The target was a DNA-binding response regulator from a Desulfobacteraceae bacterium, possibly just one domain of it. The site combined helical surfaces with a strand and neighbouring loops, mixing hydrophobic and charged side chains.

Target sequence: MPPKRKIRVIVVDDETHVRTLIKSVISTMNCDIVGEAGNGRDAVSLFDELKPNMMLLDINMPLKSGKQALSEIKKTHPNAFIIMLTSLTDRETIEDCMALGASGLIRKDLPLDDMREVIKQTWKAYRESLQ

Starting nanobody (VHH): QVQLVETGGGLVQAGGSLRLSCAASGRTFAMLTMAWFRQAPGTEREFVALIRISGSTEYADSVKGRFVISRDNDKNMAYLQMNSLKSEDTAIYYCGAAYFYYGASYFGAENVDYWGQGTQVTVSS

In silico complex, binder last:
Amino acid sequence: MPPKRKIRVIVVDDETHVRTLIKSVISTMNCDIVGEAGNGRDAVSLFDELKPNMMLLDINMPLKSGKQALSEIKKTHPNAFIIMLTSLTDRETIEDCMALGASGLIRKDLPLDDMREVIKQTWKAYRESLQ
Amino acid sequence: QVQLVETGGGLVQAGGSLRLSCAASGRTFAMLTMAWFRQAPGTEREFVALIRISGSTEYADSVKGRFVISRDNDKNMAYLQMNSLKSEDTAIYYCGAAYFYYGASYFGAENVDYWGQGTQVTVSS
Repeated sequence: MPPKRKIRVIVVDDETHVRTLIKSVISTMNCDIVGEAGNGRDAVSLFDELKPNMMLLDINMPLKSGKQALSEIKKTHPNAFIIMLTSLTDRETIEDCMALGASGLIRKDLPLDDMREVIKQTWKAYRESLQ
Repeated sequence: QVQLVETGGGLVQAGGSLRLSCAASGRTFAMLTMAWFRQAPGTEREFVALIRISGSTEYADSVKGRFVISRDNDKNMAYLQMNSLKSEDTAIYYCGAAYFYYGASYFGAENVDYWGQGTQVTVSS
């Protein structure tokens, strides 16, 4: 059987234990973690350098916020697929990120099955929009 | 940003069945927990059922075993199959959607980000 091509993923969060959790979710999927970052500046640089298929990007980082990084990446990579990671759950935050070009959001305390499903459904919708 | 439109309400005899549908607009359906609430005259809007993006569900005790919530992520639809209907099920049924709710705690109307306009269900004896 031919192997499926793996989705290349960068995980960005300023907390190491969150990155570990997200990587464990990604490891149950057909994905390769190709990079990690702990801040928005490095997130922008790594996206440009590695050109991943997907980035999981924390909103609340101390120096350059995830929203700032998202905006910068979308300016140079309009088709970037970026899912935001958040502890915040209010509608305004979600709608702001979607308006900046986010492909979706994941609340960091979701059960693993829910996280996987958000990633799968959002990726499917993204791939269909490219047609 | 998200608009919800319910269909399928109507008049039905006790013991009968009815299926409600909720169409969701927008591109965020993959992030939404979908829910049904209902409101009888003179009461507060009460939780009926929810379904998460993963497909996991929760039901109010009063409808467990009789109602089934489902979703179709390809069509941006949620459904409520209502079986063995009773007169006390008579109410306006509302589709609701919430981005972030996880059902570890009680899911109330205050957690809902978007509401539909509602559809009347009337169960006659």

Residues are numbered sequentially along each chain, without an antibody numbering scheme. All structures and binding effects here were computed, not measured. Each round edited the binder and compared it with the incumbent, the best design so far.

## Round 1: M31W+S54P+Y99S

With M31W+S54P+Y99S, the binder was expected to bind far less tightly. M31 in CDR1 had rested on target G104 and L105, S54 in CDR2 had hydrogen-bonded to target D114, and Y99 in CDR3 had covered target I94. The variant had no reliable pose, and no single edit could be blamed.

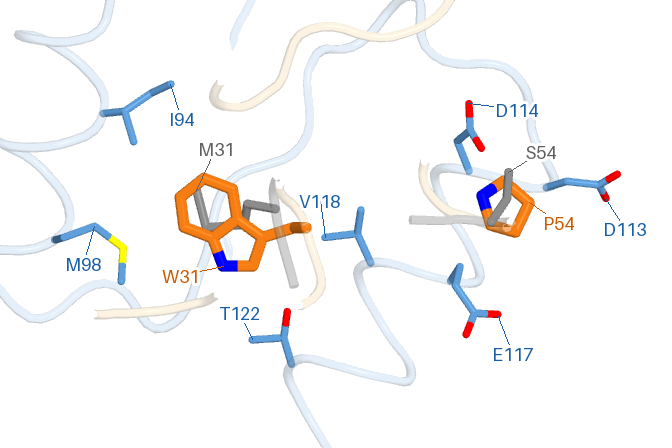
M31W and S54P overlaid on the earlier pose near target I94, M98, D114 and V118, with old side chains gray, new ones orange and target residues blue. These views use one predicted model apiece and draw its polar contacts as dashes; the text follows the consensus of the predictions, so the two can differ.

## Round 2: Y99G

Consider Y99G, which was predicted to hurt binding badly. Glycine removed the ring that had lain against target I94, and no convincing complex emerged. Lost hydrophobic contact and a looser CDR3 were both plausible causes.

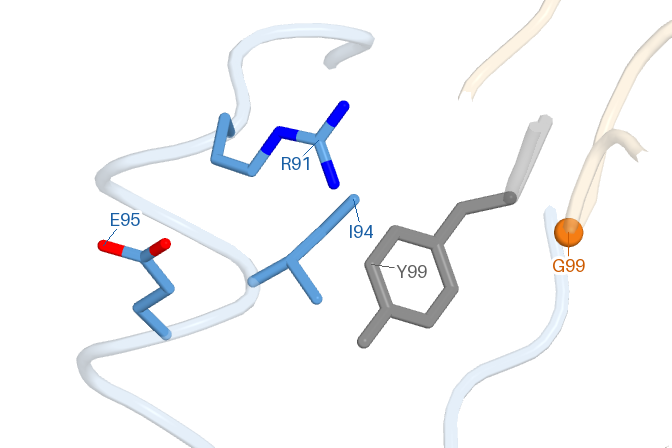
Y99G beside target R91, I94 and E95.

## Round 3: T28L

For the T28L variant, predicted affinity held about steady. Both side chains at this CDR1 position touched target M98. Binder R27 gained a hydrogen bond to the target's A102 backbone and binder F100 reached target L105, without evident benefit. T28 stayed.

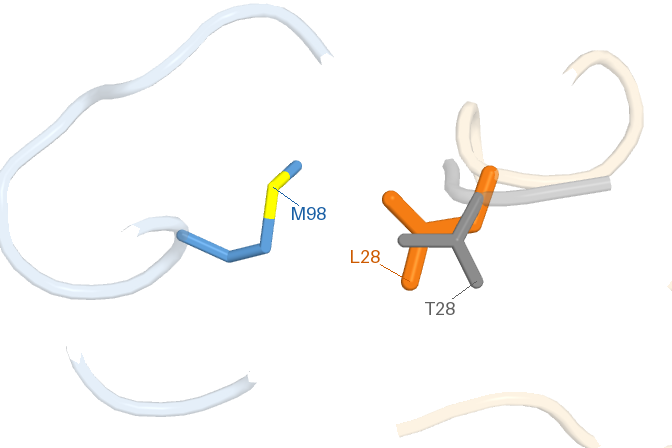
T28L beside target M98.

## Round 4: I53M

Against the target, I53M was predicted to outperform the incumbent. In CDR2, isoleucine had contacted target E117 and V118; methionine kept both and added L110 and D114. Its longer, unbranched chain probably fitted farther along this partly hydrophobic surface. The edit was carried forward.

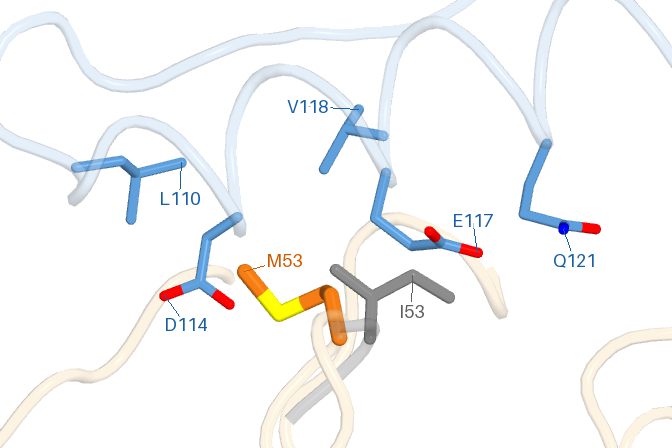
I53M among target L110, D114, E117 and V118.

## Round 5: D113Q

With D113Q, the binder was expected to bind much more weakly. Binder D113, in CDR3, had leaned on target R91 and hydrogen-bonded to it through the backbone. No dependable pose remained. Removing a negative charge near arginine might have mattered in this background, though no salt bridge had been modelled.

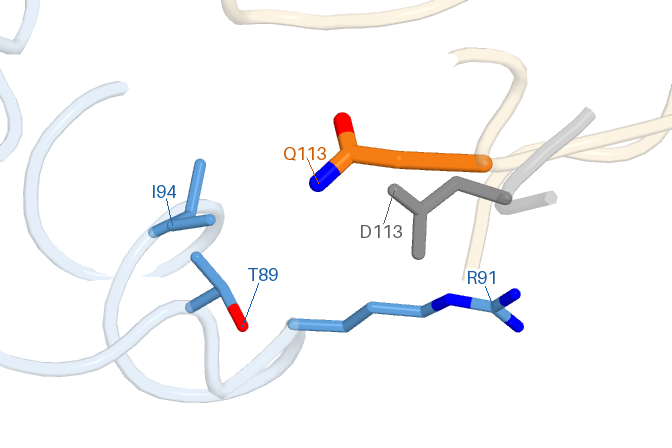
Binder edit D113Q near target T89, R91 and I94.

## Round 6: Y114K

Next came Y114K, which sharply reduced predicted binding. Binder Y114, also in CDR3, had lain against target R91 and hydrogen-bonded to target E95. The variant could not be placed reliably. Lysine offered no flat ring and might have been repelled by the arginine.

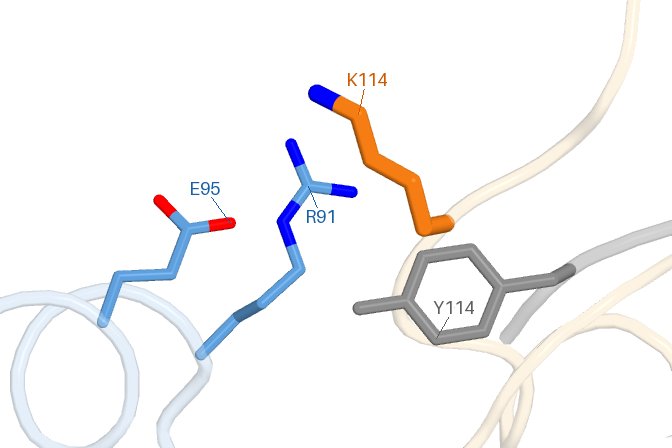
Y114K near target R91 and E95.

## Round 7: M53G+F100L+Y114W

For the M53G+F100L+Y114W variant, predicted affinity fell steeply, and no credible pose was found. In the incumbent, CDR3's F100 nestled among target residues including I94, L105, I106 and L110. Shrinking it, stripping the binder's M53 side chain and enlarging its ring beside target R91 could each have contributed.

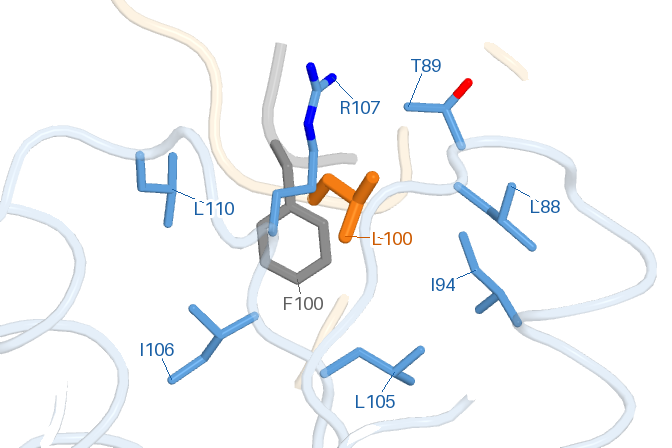
F100L among target T89, I94, L105, I106, R107 and L110.

## Round 8: D113W

Against the target, D113W fared worse than the incumbent in the prediction. Tryptophan kept the contacts with target R91 and added I94, but the pose shifted. Binder M31 and Y99 gained target M98, while M31 lost target L105 and binder M53 lost target L110 and D114. Accommodating the bulky ring apparently cost packing elsewhere.

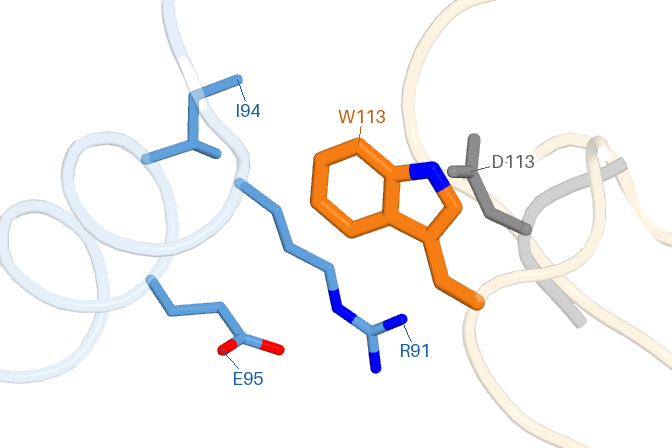
Binder edit D113W beside target R91, I94 and E95.

## Round 9: S54Y

With S54Y, far weaker binding was expected. Serine had sat against target D113 and D114, bonding to the latter through both side chain and backbone. The variant lacked a trustworthy pose, suggesting too little room for a ring there.

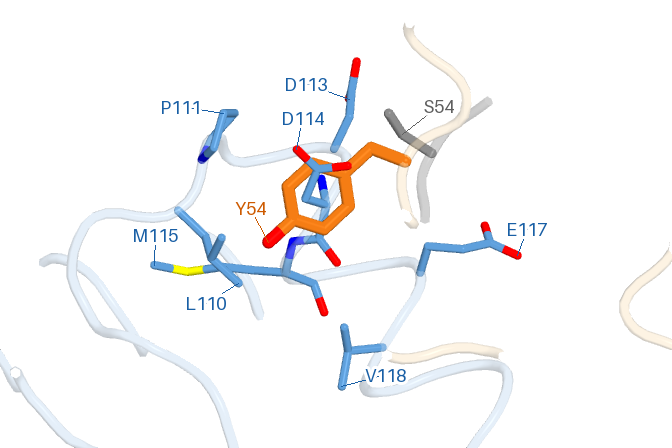
S54Y overlaid on the earlier pose near target D113, D114 and E117.

## Round 10: Y102F

Y102F made little difference to predicted binding. Either ring at this CDR3 position rested on target P111, so the hydroxyl seemed dispensable. Binder R27 picked up target M98, while binder F100 lost target T89. Y102 was retained.

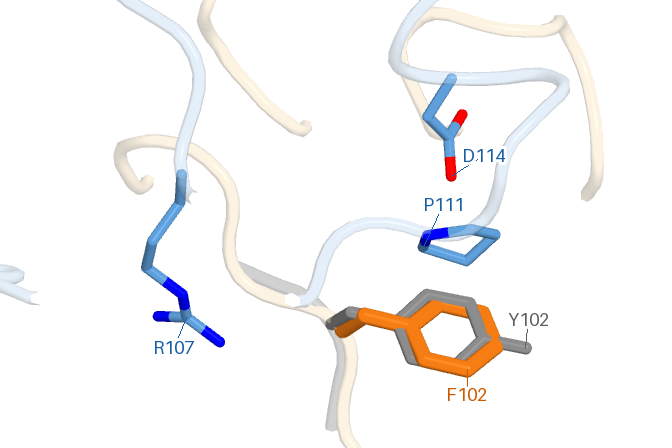
Y102F near target R107, P111 and D114.

## Round 11: Y99K

For the Y99K variant, computed affinity dropped sharply. Tyrosine had packed against target R91 and I94, whereas lysine yielded no reliable complex. Together with the glycine result, this suggested that the spot favored a broad, uncharged side chain.

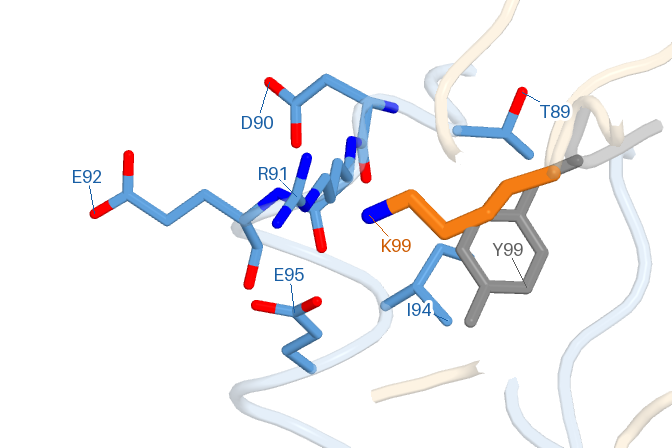
Y99K overlaid on the earlier pose near target R91, I94 and E95.

## Round 12: M31L

Against the target, M31L was predicted to do worse than the incumbent. Leucine kept target L105 but exchanged G104 for V118, and binder S54 lost its packing on target D113 and D114 and a hydrogen bond to D114. The branched side chain may have seated differently, disturbing CDR2.

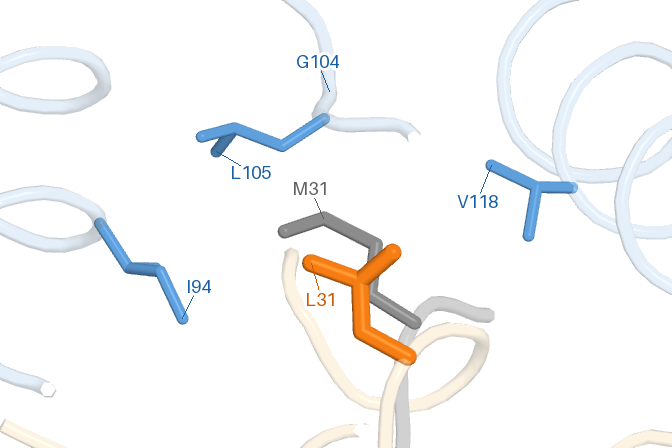
M31L among target I94, G104, L105 and V118.

## Round 13: S54A

With S54A, the binder was expected to bind more tightly. Alanine gave up the side-chain hydrogen bond to target D114 but kept the backbone bond and the packing against target D113 and D114. The contacts alone did not explain the gain; perhaps the hydroxyl's bond had not repaid the cost of shedding water. A54 joined the incumbent.

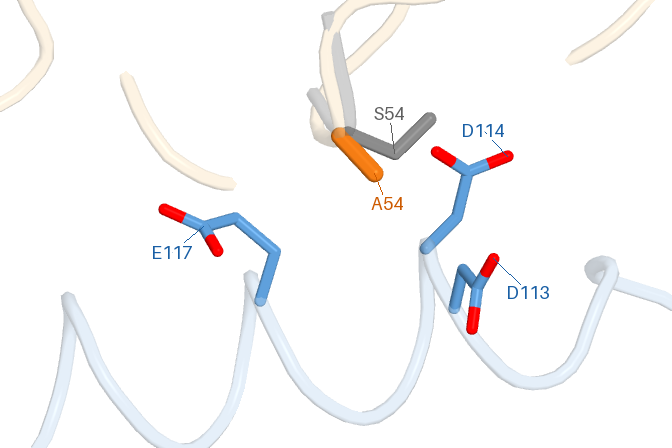
S54A beside target D113, D114 and E117.

## Round 14: Y114Q

Turning to Y114Q, this edit weakened predicted binding. Glutamine only grazed target R91 and made no hydrogen bond to target E95, while binder T28 lost target M98. As with lysine, a flexible polar chain seemed a poor substitute for the ring.

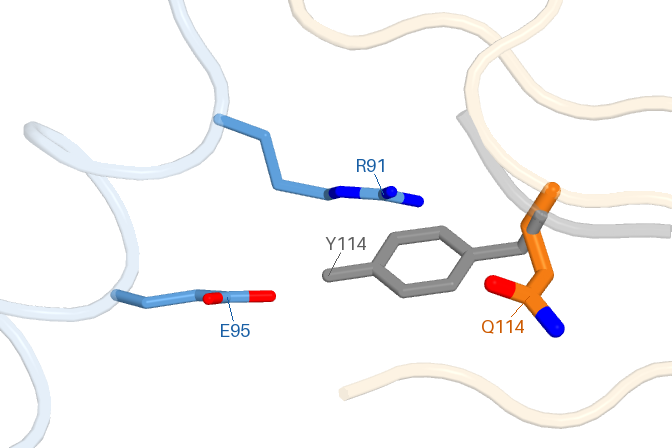
Y114Q near target R91 and E95.

## Round 15: A30V+Y99F+D113Q

For the A30V+Y99F+D113Q variant, predicted affinity improved, and all three edits were kept. V30 in CDR1 still touched target Q121, and F99 preserved the ring's contacts with target R91 and I94. Binder Q113 retained the backbone bond to target R91, packed against it, and added a hydrogen bond to the target's T89 backbone.

No edit could be credited individually. D113Q alone had fared very poorly in round 5, before S54A, so its effect apparently depended on the surrounding sequence.

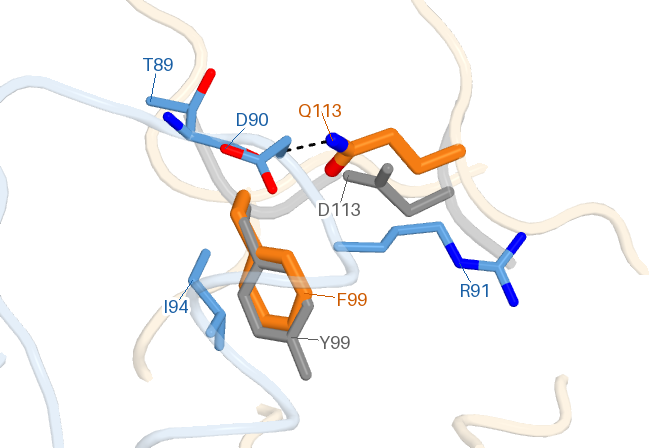
Binder edits Y99F and D113Q near target T89, D90, R91 and I94.

## Round 16: M53R+A54N+F99Y

Against the target, M53R+A54N+F99Y was predicted to fall far below the incumbent, with no convincing pose. Binder M53 had contacted target L110, D114 and V118, with binder A54 close against target D113 and D114. Larger polar residues may have crowded this patch despite its acidity, but their effects could not be separated from the restored hydroxyl at binder position 99.

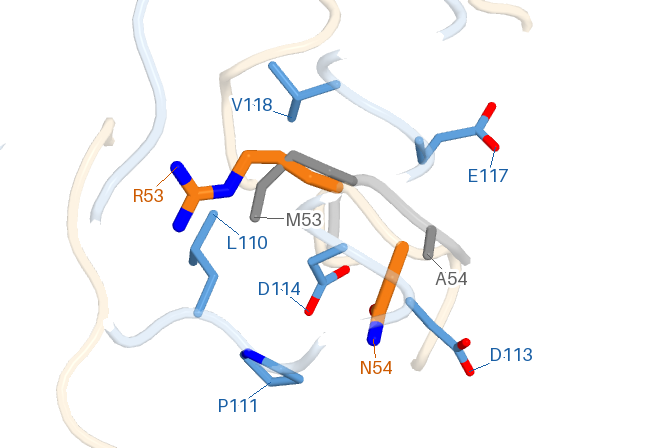
M53R and A54N overlaid on the earlier pose near target L110, D113, D114 and V118.

## Round 17: Y114F

With Y114F, the binder was expected to bind about as tightly. Phenylalanine stayed against target R91 but lost the hydrogen bond to target E95. Alongside the lysine and glutamine results, this implied that the ring mattered more than the hydroxyl. The incumbent kept Y114.

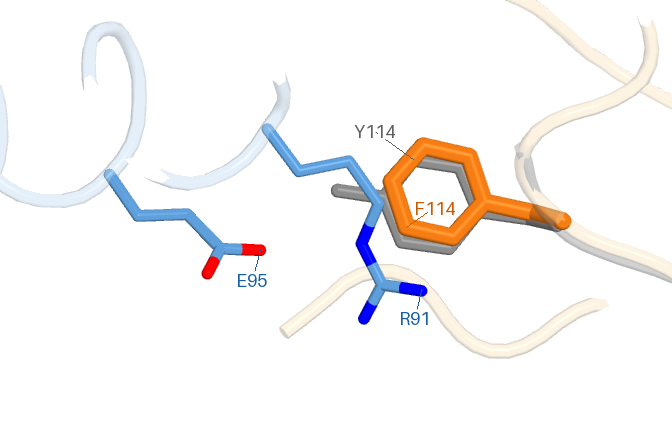
Y114F beside target R91 and E95.

## Round 18: V30G+M31L+Q113L

V30G+M31L+Q113L greatly weakened predicted binding and left no dependable pose. Glycine removed the side chain facing target Q121, M31L had already been unfavorable alone, and leucine at binder position 113 could not supply a side-chain hydrogen bond to target T89. Each edit's share remained unknown.

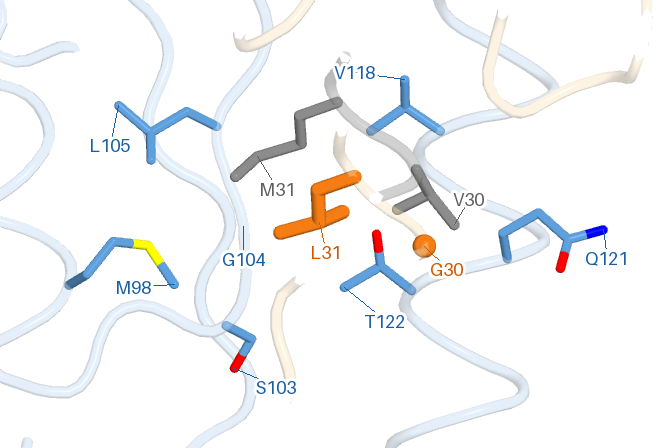
M31L and V30G near target G104, L105, V118 and Q121.

## The resulting design

The best design came from round 15 and carried A30V+I53M+S54A+Y99F+D113Q. It was predicted to bind far better than the starting nanobody, with a confidently modelled interface.

Final sequence: QVQLVETGGGLVQAGGSLRLSCAASGRTFVMLTMAWFRQAPGTEREFVALIRMAGSTEYADSVKGRFVISRDNDKNMAYLQMNSLKSEDTAIYYCGAAFFYYGASYFGAENVQYWGQGTQVTVSS

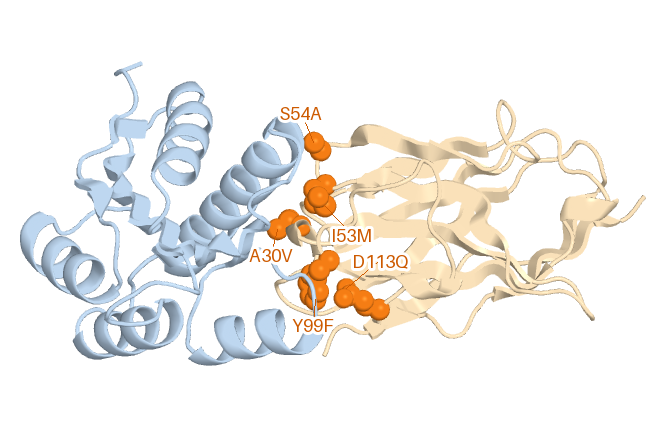
The final complex, with the target pale blue, the binder pale orange and side chains differing from the start as orange spheres.

## What this target wants

The predictions favored aromatic rings in CDR3: phenylalanine or tyrosine at binder position 99 against target R91 and I94, at 114 against target R91, and at 102 against target P111. Their hydroxyls seemed optional. Binder F100 sat centrally among target I94, L105, I106 and L110, although it was never edited alone.

Elsewhere, they favored flexible methionines at binder position 31, over target G104 and L105, and at 53, over target L110 and V118, with a small alanine at 54 beside target D114. Glutamine at binder position 113 was favored only in combination with other edits. Binder position 28 tolerated threonine or leucine against target M98. The framework contacts, binder N73 with target E117 and Q121 and the salt bridge from binder D74 to target K124, went untested.

The predictions argued against replacing the rings at binder positions 99 and 114 with lysine or other non-aromatic residues, against leucine at 31, and against bulky rings at 54 or 113.